Side-chain swaps in a nanobody against an Imm30 family immunity protein

The starting design is a nanobody (VHH) modelled against helices of an Imm30 family immunity protein from Psychrobacillus.

Target: MNVRSELKKIYSNRLLQSPTEVSEFEKALDNLINLGKTSIITELCMVFDDDTERYEVMFGLVHGIEHLYKESIEEGVYLIALAVPSIIDRAREWMEVLHFRILNHEQVRSIYANELTK

Starting nanobody: QVQLQESGGGTVQPGGSLKLSCSAAPERTFDIFLMGWFRQAPGQEREFVAGIGWSGGRTYYADSVKGRFTISRDNAMNAVYLQMNSVKAEDTAVYYCAALALDRGSGRVRLVLYWGQGTQVTVSS

The two are predicted to dock like this:
């Protein structure tokens, strides 16, 4: 599997405007999450878009990112923080969702606060 | 940098109400992303209470305060508020305003977390 190709595919389908886009998005997401690599989290964050038409399907990306960072919470939340400046204008609402889920999880919240003060 | 100033803390009876305020003074190159409230009781870790998105105004609450506390904002005043209703003894804590901001003044945009000094809320009969 080519990680770069799957990232392009999920990004290209991020607006979820048709059943084809939903199918391609979900297939690419499954492939990327099954790799189990925390290191791709920043690039996964680039896929978020506030113009997506299927918010419930895009929540799959939130859950996928959370699954990936369970393996290495410190690295995962650092990679999320790295993504925010480049994505915030396109995906502010999704970055809010992700961040408030971090803030509502005691263990992850503490680690994230420490990463931001470094 | 972003300066945060809390006010409104004090003593309140169980079942009563109290409103906390936080004013933000961001330097020109700082862009507020999120604001919120945390609290810390003696011997405990600082815990999330409520948050608000600065652009869209979406609100988030810890389960322990949902239905009793309301966060709101006034973007013109750069202020966020926490309306505390039906307060309980376990709400006793130092309440901290927090801001998550984008520093756009460096060569690289970065995310920075700022805290206020805290304001004491005491729930006692």
């Amino acid at each position: 599997m080519n990680v770069r190709s799957e990232l392009k595919k999920i990004y290209s389908n991020r607006l979820l405007q048709s059943p084809t886009e939903v199918s391609e998005f979900e297939k690419a997401l499954d492939n990327l999450i099954n790799l189990g690599k925390t290191s791709i989290i920043t690039e996964l964050c680039m896929v978020f878009d506030d113009d997506t038409e299927r918010y419930e399907v895009m929540f799959g990306l939130v859950h996928g990112i959370e699954h990936l960072y369970k393996e290495s919470i410190e690295e995962g939340v650092y990679l999320i923080a790295l993504a925010v400046p480049s994505i915030i204008d396109r995906a502010r609402e999704w970055m809010e969702v992700l961040h408030f889920r971090i803030l509502n999880h005691e263990q992850v919240r503490s680690i994230y606060a420490n990463e931001l003060t470094k | 940098q972003v300066q945060l100033q809390e006010s409104g803390g004090g003593t309140v009876q169980p079942g009563g109400s109290l409103k906390l305020s936080c004013s933000a003074a961001p330097e020109r190159t700082f862009d507020i992303f999120l604001m919120g409230w945390f609290r810390q009781a003696p011997g405990q870790e600082r815990e999330f209470v409520a948050g608000i998105g600065w652009s869209g105004g979406r609100t988030y609450y810890a389960d322990s305060v949902k239905g009793r506390f309301t966060i709101s904002r006034d973007n013109a005043m750069n202020a966020v508020y926490l309306q505390m209703n039906s307060v309980k003894a376990e709400d006793t804590a130092v309440y901290y305003c927090a801001a998550l901001a984008l520093d756009r003044g460096s060569g690289r945009v970065r995310l920075v977390l700022y805290w206020g000094q805290g304001t004491q809320v005491t729930v006692s009969s």

Numbering runs sequentially along each chain, without an antibody scheme. In CDR1, F33 lies against target I88, M95, E96 and H99. Y60 of CDR2 and framework F48 meet target F100, while L111 of CDR3 rests on target V84 and L116. All structures and binding effects here are computed, not measured, and may be mistaken. Each step alters the template, meaning the best nanobody so far.

Step 1 is D31→N/L111→Y, and affinity will probably fall sharply. D31 only grazes target R92, whereas L111 occupies a nonpolar patch. The variant cannot be placed reliably, so a poorly fitting tyrosine is only a guess.

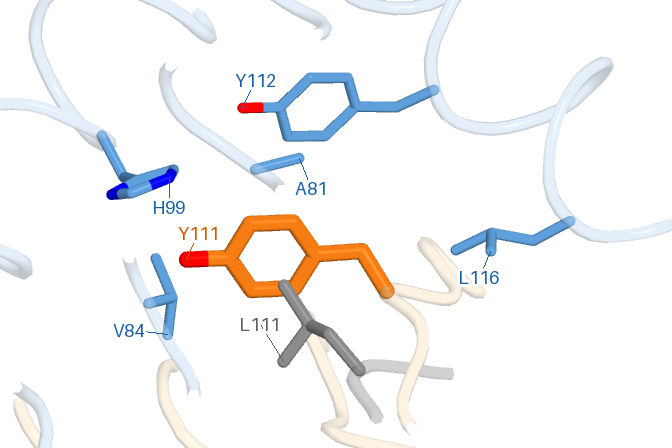
L111→Y, old side chain gray and new orange, with target A81, V84, H99, Y112 and L116 in blue. Dashes in these pictures mark polar contacts in a single prediction; the text goes by what most predictions agree on, which may be fewer bonds.

Step 2 is F33→I/L100→M, and neither variant nor template is the clearly better predicted binder. Isoleucine keeps target I88 but gives up M95, E96 and H99, while methionine meets target H99 as leucine does. The contacts do not explain the tie. The template stays.

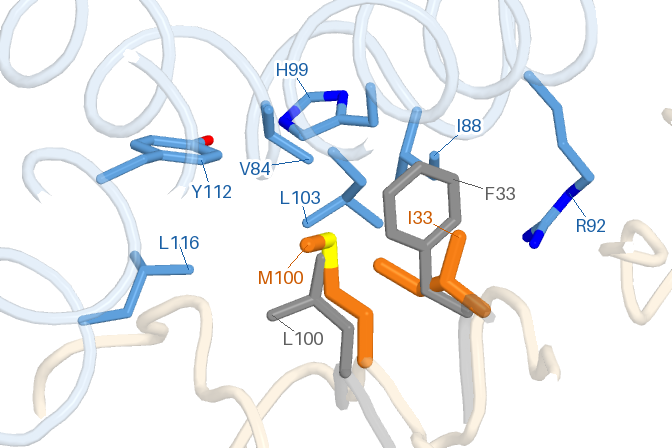
F33→I/L100→M near target I88, R92, H99 and L103.

Step 3, G56→Y/L102→P, leaves the modelled hold about as it was. Y56 reaches target R92 and E93, while position 102 lets go of target I88. Gain and loss may cancel, and neither swap is kept.

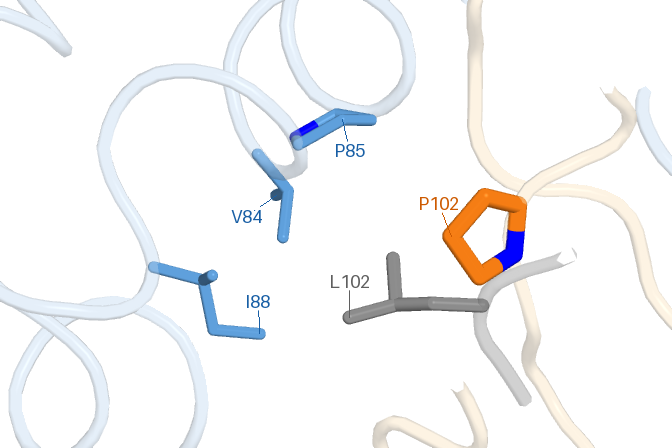
L102→P beside target V84, P85 and I88.

With step 4, G56→S/R110→P/L111→M, affinity will probably increase. S56 hydrogen-bonds to target E96, which glycine only brushes. Where R110 has no stable partner, proline sits on target A81, L82 and P85, a nonpolar surface plausibly suited to its rigid ring. M111 meets target A81 and V84, and nearby R108 gains target Y78 and a salt bridge to E115. The contributions cannot be separated, and all three swaps enter the template.

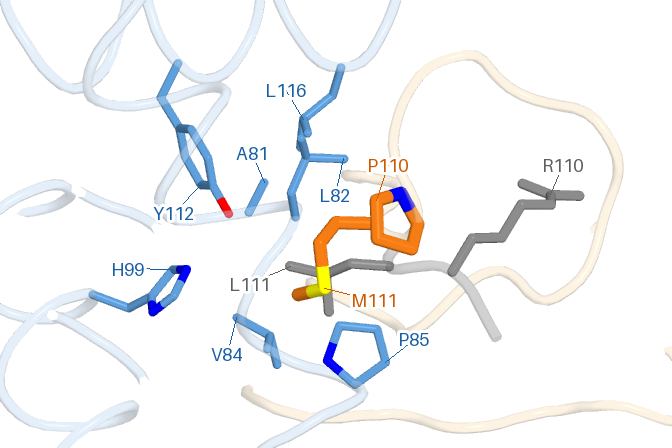
L111→M/R110→P with target A81, L82, V84 and P85.

Step 5 is L102→H/M111→R, and the template is by far the better predicted binder. H102 loses target V84 and P85, R111 loses target A81 and V84, and the R108 salt bridge disappears. Polar groups probably suit this greasy patch poorly.

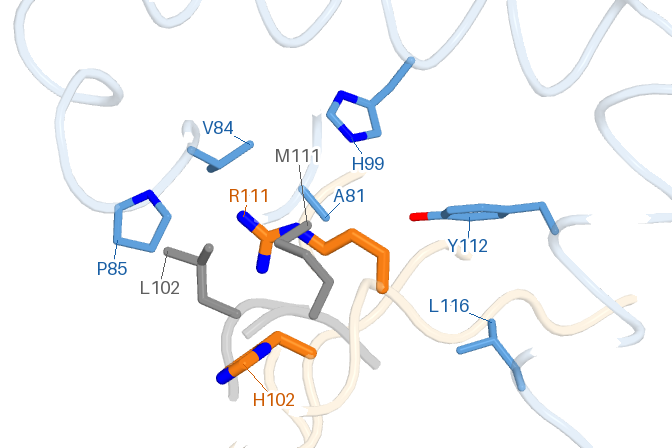
M111→R/L102→H near target A81, V84, P85 and L116.

Step 6, F33→G/S56→G/Y60→H, leaves the predicted hold far looser. It removes the ring on target I88 and M95, the hydroxyl at target E96 and the tyrosine on target F100. No dependable pose emerges, and any of these losses could matter.

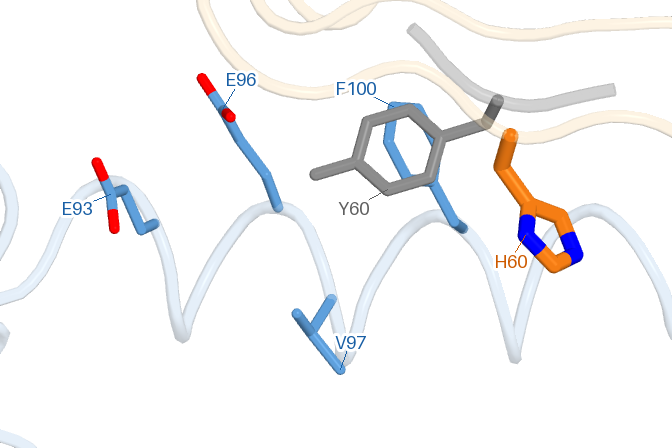
Y60→H with target E93, E96, V97 and F100.

In step 7, S55→V/R58→W/P110→E, affinity is expected to decrease. V55 still meets target R92. W58 trades a salt bridge to target E93 for contact with target Y55, E93 and V97. Charged E110 abandons the proline's nonpolar seat, and R108 loses its salt bridge too, perhaps outweighing the tryptophan's added surface.

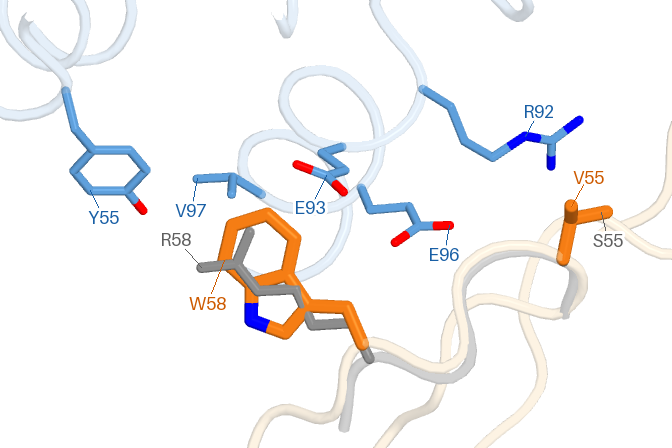
R58→W/S55→V with target Y55, R92, E93 and V97.

Step 8 is R58→V/L102→F/R108→F, and the prediction favors the template. F102 shifts from target V84 and P85 to I88, F108 finds target L82, and V58 has no lasting partner. Both arginine salt bridges, to target E93 and E115, are gone, and nonpolar contact apparently fails to repay them.

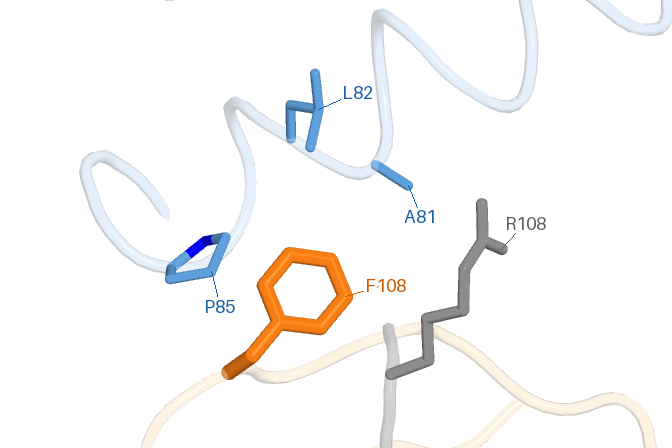
R108→F near target A81, L82 and P85, with the old binder laid onto the new pose.

Step 9, F33→N/M111→Y, makes the computed grip much looser. Small, polar N33 merely skims the surface the phenylalanine covers. Y111 keeps target V84 and reaches H99, but both it and P110 lose target A81, suggesting that the ring displaces the loop.

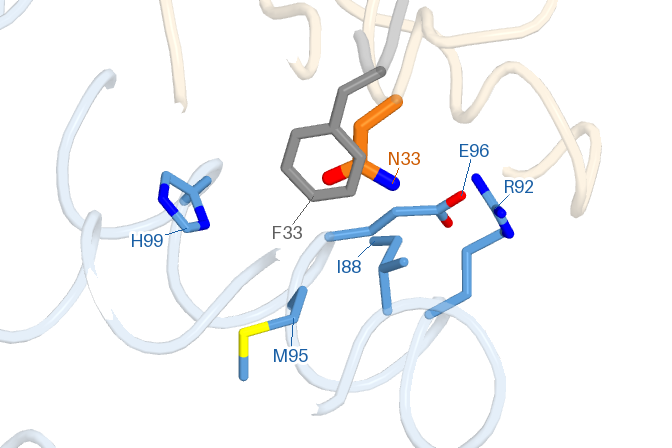
F33→N facing target I88, R92, M95, E96 and H99.

With step 10, G51→N/M111→L, affinity will probably rise. N51 lightly touches target F100 and L103, where glycine makes no stable contact, and leucine keeps methionine's partners, target A81 and V84. S55 gains a hydrogen bond to target R92, and R58 a salt bridge to target E96, so a better seated CDR2 may be responsible. Both swaps join the template.

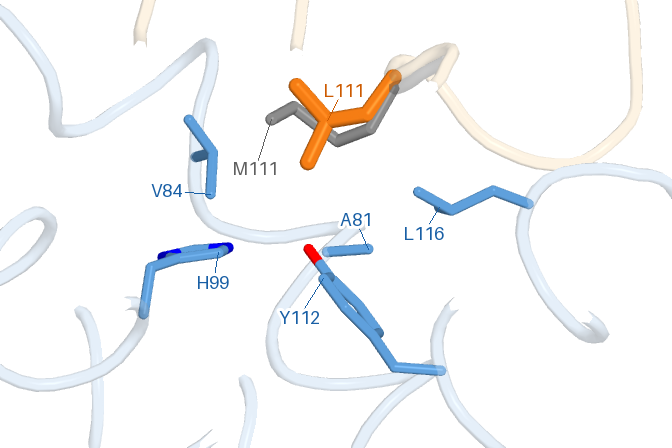
M111→L among target A81, V84, H99, Y112 and L116.

Step 11 is L102→F/P110→H/L113→E, and of the two the template is predicted to bind far better. L102 has little contact to lose, but P110 covers target A81, L82 and P85, and L113 rests on target A113. Polar replacements may be unwelcome there, though no trustworthy pose confirms it.

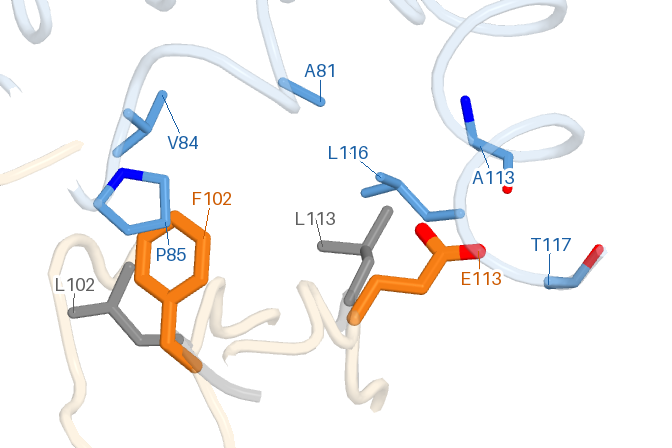
L113→E/L102→F laid onto the earlier pose, near target V84, P85, A113 and L116.

Step 12, L102→Y/P110→G/L111→F, leaves the modelled hold far weaker. Both new rings reach target V84 and I88, but glycine retains almost none of the proline's contact, and framework F38 and F48 leave target L103. Extra bulk on a more flexible loop may tilt the nanobody.

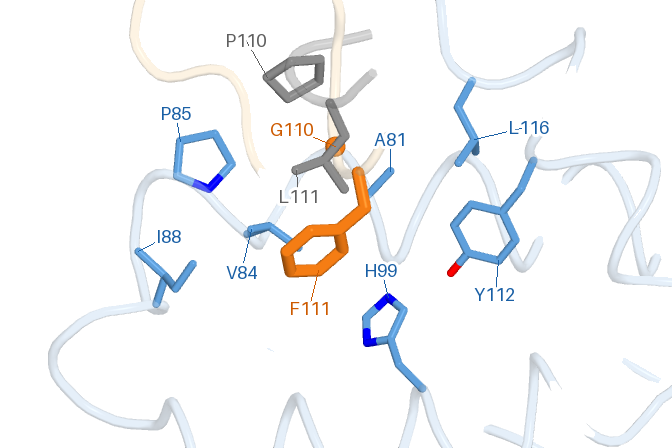
L111→F/P110→G with target A81, V84, P85, I88 and H99.

In step 13, V112→A/L113→F, affinity will probably drop steeply. Position 112 only brushes target L116 either way. F113 keeps target A113 and adds L103 and L116, yet S55 and R58 lose the polar links gained in step 10. The larger ring may disturb the fit at a distance.

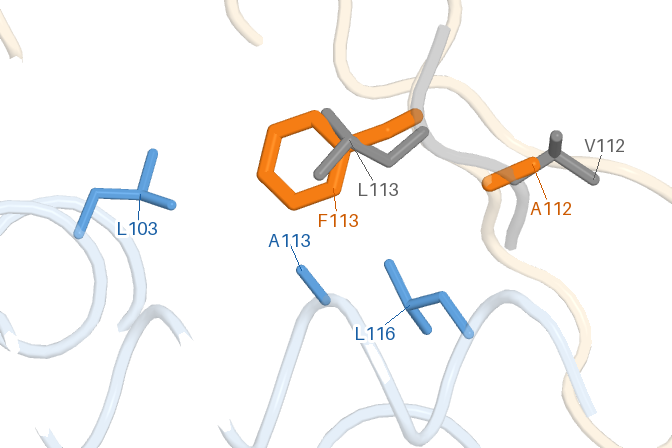
L113→F/V112→A beside target L103, A113 and L116.

Step 14 is L34→V/L111→D, and the template is much the stronger binder in the model. Valine shortens a side chain lying on target H99, and aspartate puts a charge where leucine meets target A81 and V84. Burying that charge is probably costly, but the pose is unresolved.

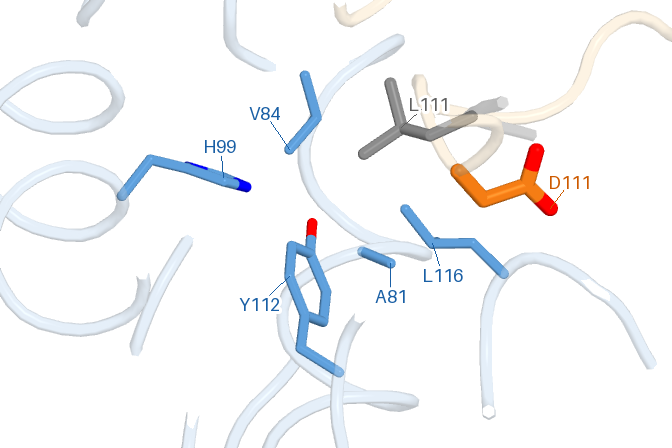
L111→D laid onto the earlier pose, near target A81, V84 and H99.

Step 15, N51→R/L111→I, greatly loosens the predicted hold. A long, charged arginine replaces the asparagine near target F100 and L103, and isoleucine moves the branch point at 111 toward the backbone. Without a credible pose, either could be at fault.

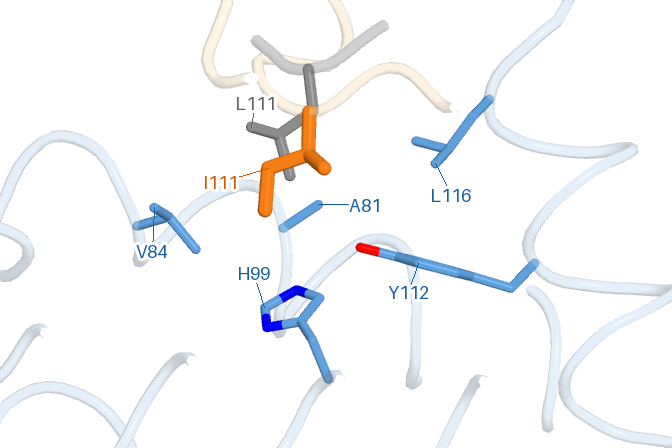
L111→I with target A81, V84, H99, Y112 and L116.

With step 16, R108→D/L111→I, affinity is expected to fall sharply. Aspartate cannot replace arginine's salt bridge to target E115 and may repel it. Again no reliable pose emerges. The shared isoleucine is suspect, though it has not been tested alone.

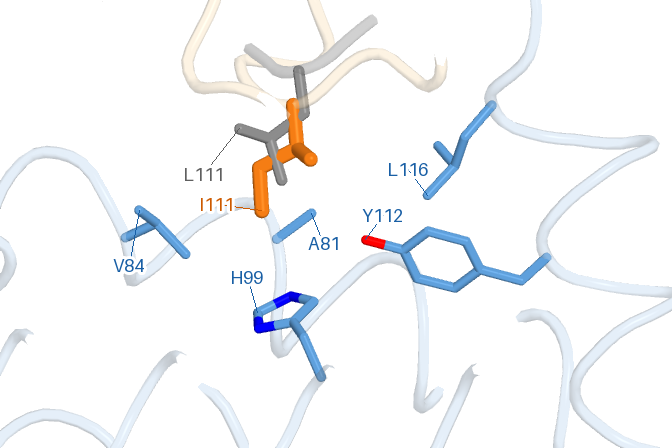
L111→I amid target A81, V84, H99, Y112 and L116.

Step 17 is R58→K/Y60→K/L111→F, and the predicted advantage lies heavily with the template. K58 keeps the charge but loses the salt bridges to target E93 and E96. K60 retains target F100 but drops V97 and the hydrogen bond to E96. F111 adds target H99 and L116 while the framework leaves target L103, as in step 12, hinting that this ring acts as a wedge.

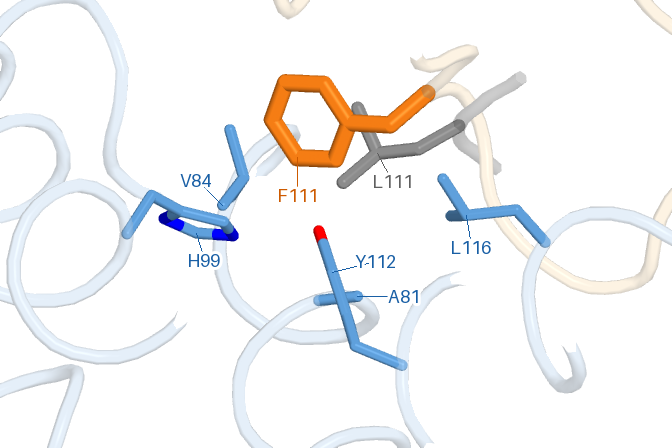
L111→F against target A81, V84, H99 and L116.

Step 18, L111→M/V112→A, leaves the predicted hold tighter. Methionine keeps target A81 and V84 and extends to H99, perhaps because an unbranched chain can adapt to the space. A112, like valine, only grazes target L116. F30 gains target I88 and R92, and framework E45 no longer sits near the like charge of target E106, although F38 loses target L103. Both swaps are kept. Since A112 is tolerated here, F113 looks the likelier liability in step 13.

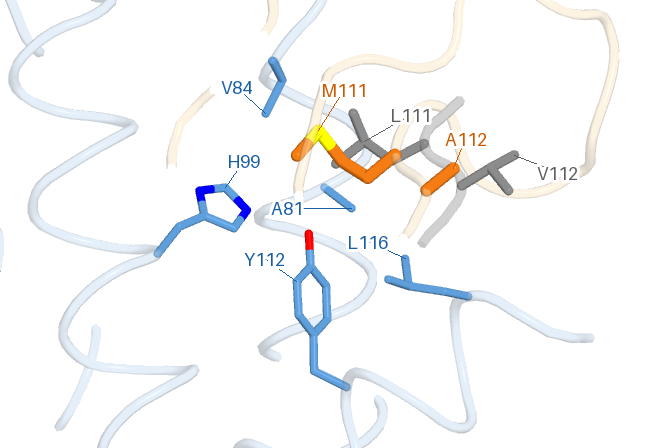
L111→M/V112→A with target A81, V84, H99, Y112 and L116.

This template is the best design overall. It carries G51→N/G56→S/R110→P/L111→M/V112→A, has a confidently modelled interface, and is predicted to bind far better than the start.

Final nanobody: QVQLQESGGGTVQPGGSLKLSCSAAPERTFDIFLMGWFRQAPGQEREFVANIGWSSGRTYYADSVKGRFTISRDNAMNAVYLQMNSVKAEDTAVYYCAALALDRGSGRVPMALYWGQGTQVTVSS

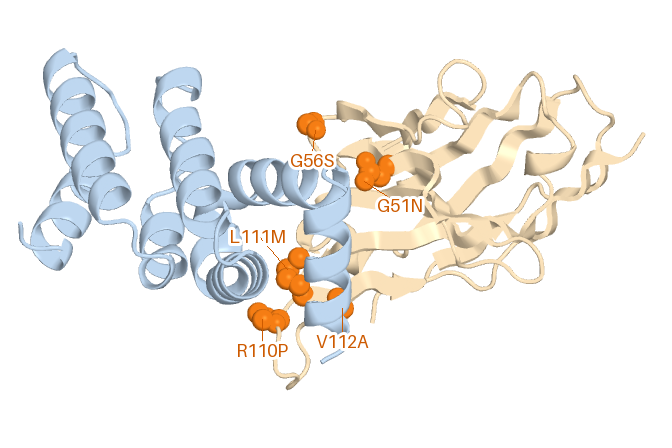
The final complex, target pale blue and nanobody pale orange, with side chains that differ from the start as orange spheres.

Because every step combines swaps, preferences at single positions remain inferences. In CDR3 the predictions favor moderately sized nonpolar side chains over target A81, L82, V84 and P85: proline at 110, with methionine or leucine at 111. Beside them, R108 pairs with target E115. In CDR1, F30 and F33 cover target I88 and R92, although isoleucine at 33 appears tolerable. CDR2 supplies small hydrogen-bonding groups, with N51 at target N104, S55 at target R92 and E93, and S56 at target E96, while Y60 lays a ring on target F100.

The predictions disfavor variants that put a charge, an aromatic ring or isoleucine at nanobody position 111, make 33 tiny or polar, or replace Y60, R108, P110 or L113. Larger rings often touch more of the target while contacts elsewhere come apart, so the favored binder fills the nonpolar patch without crowding it and keeps the surrounding polar links.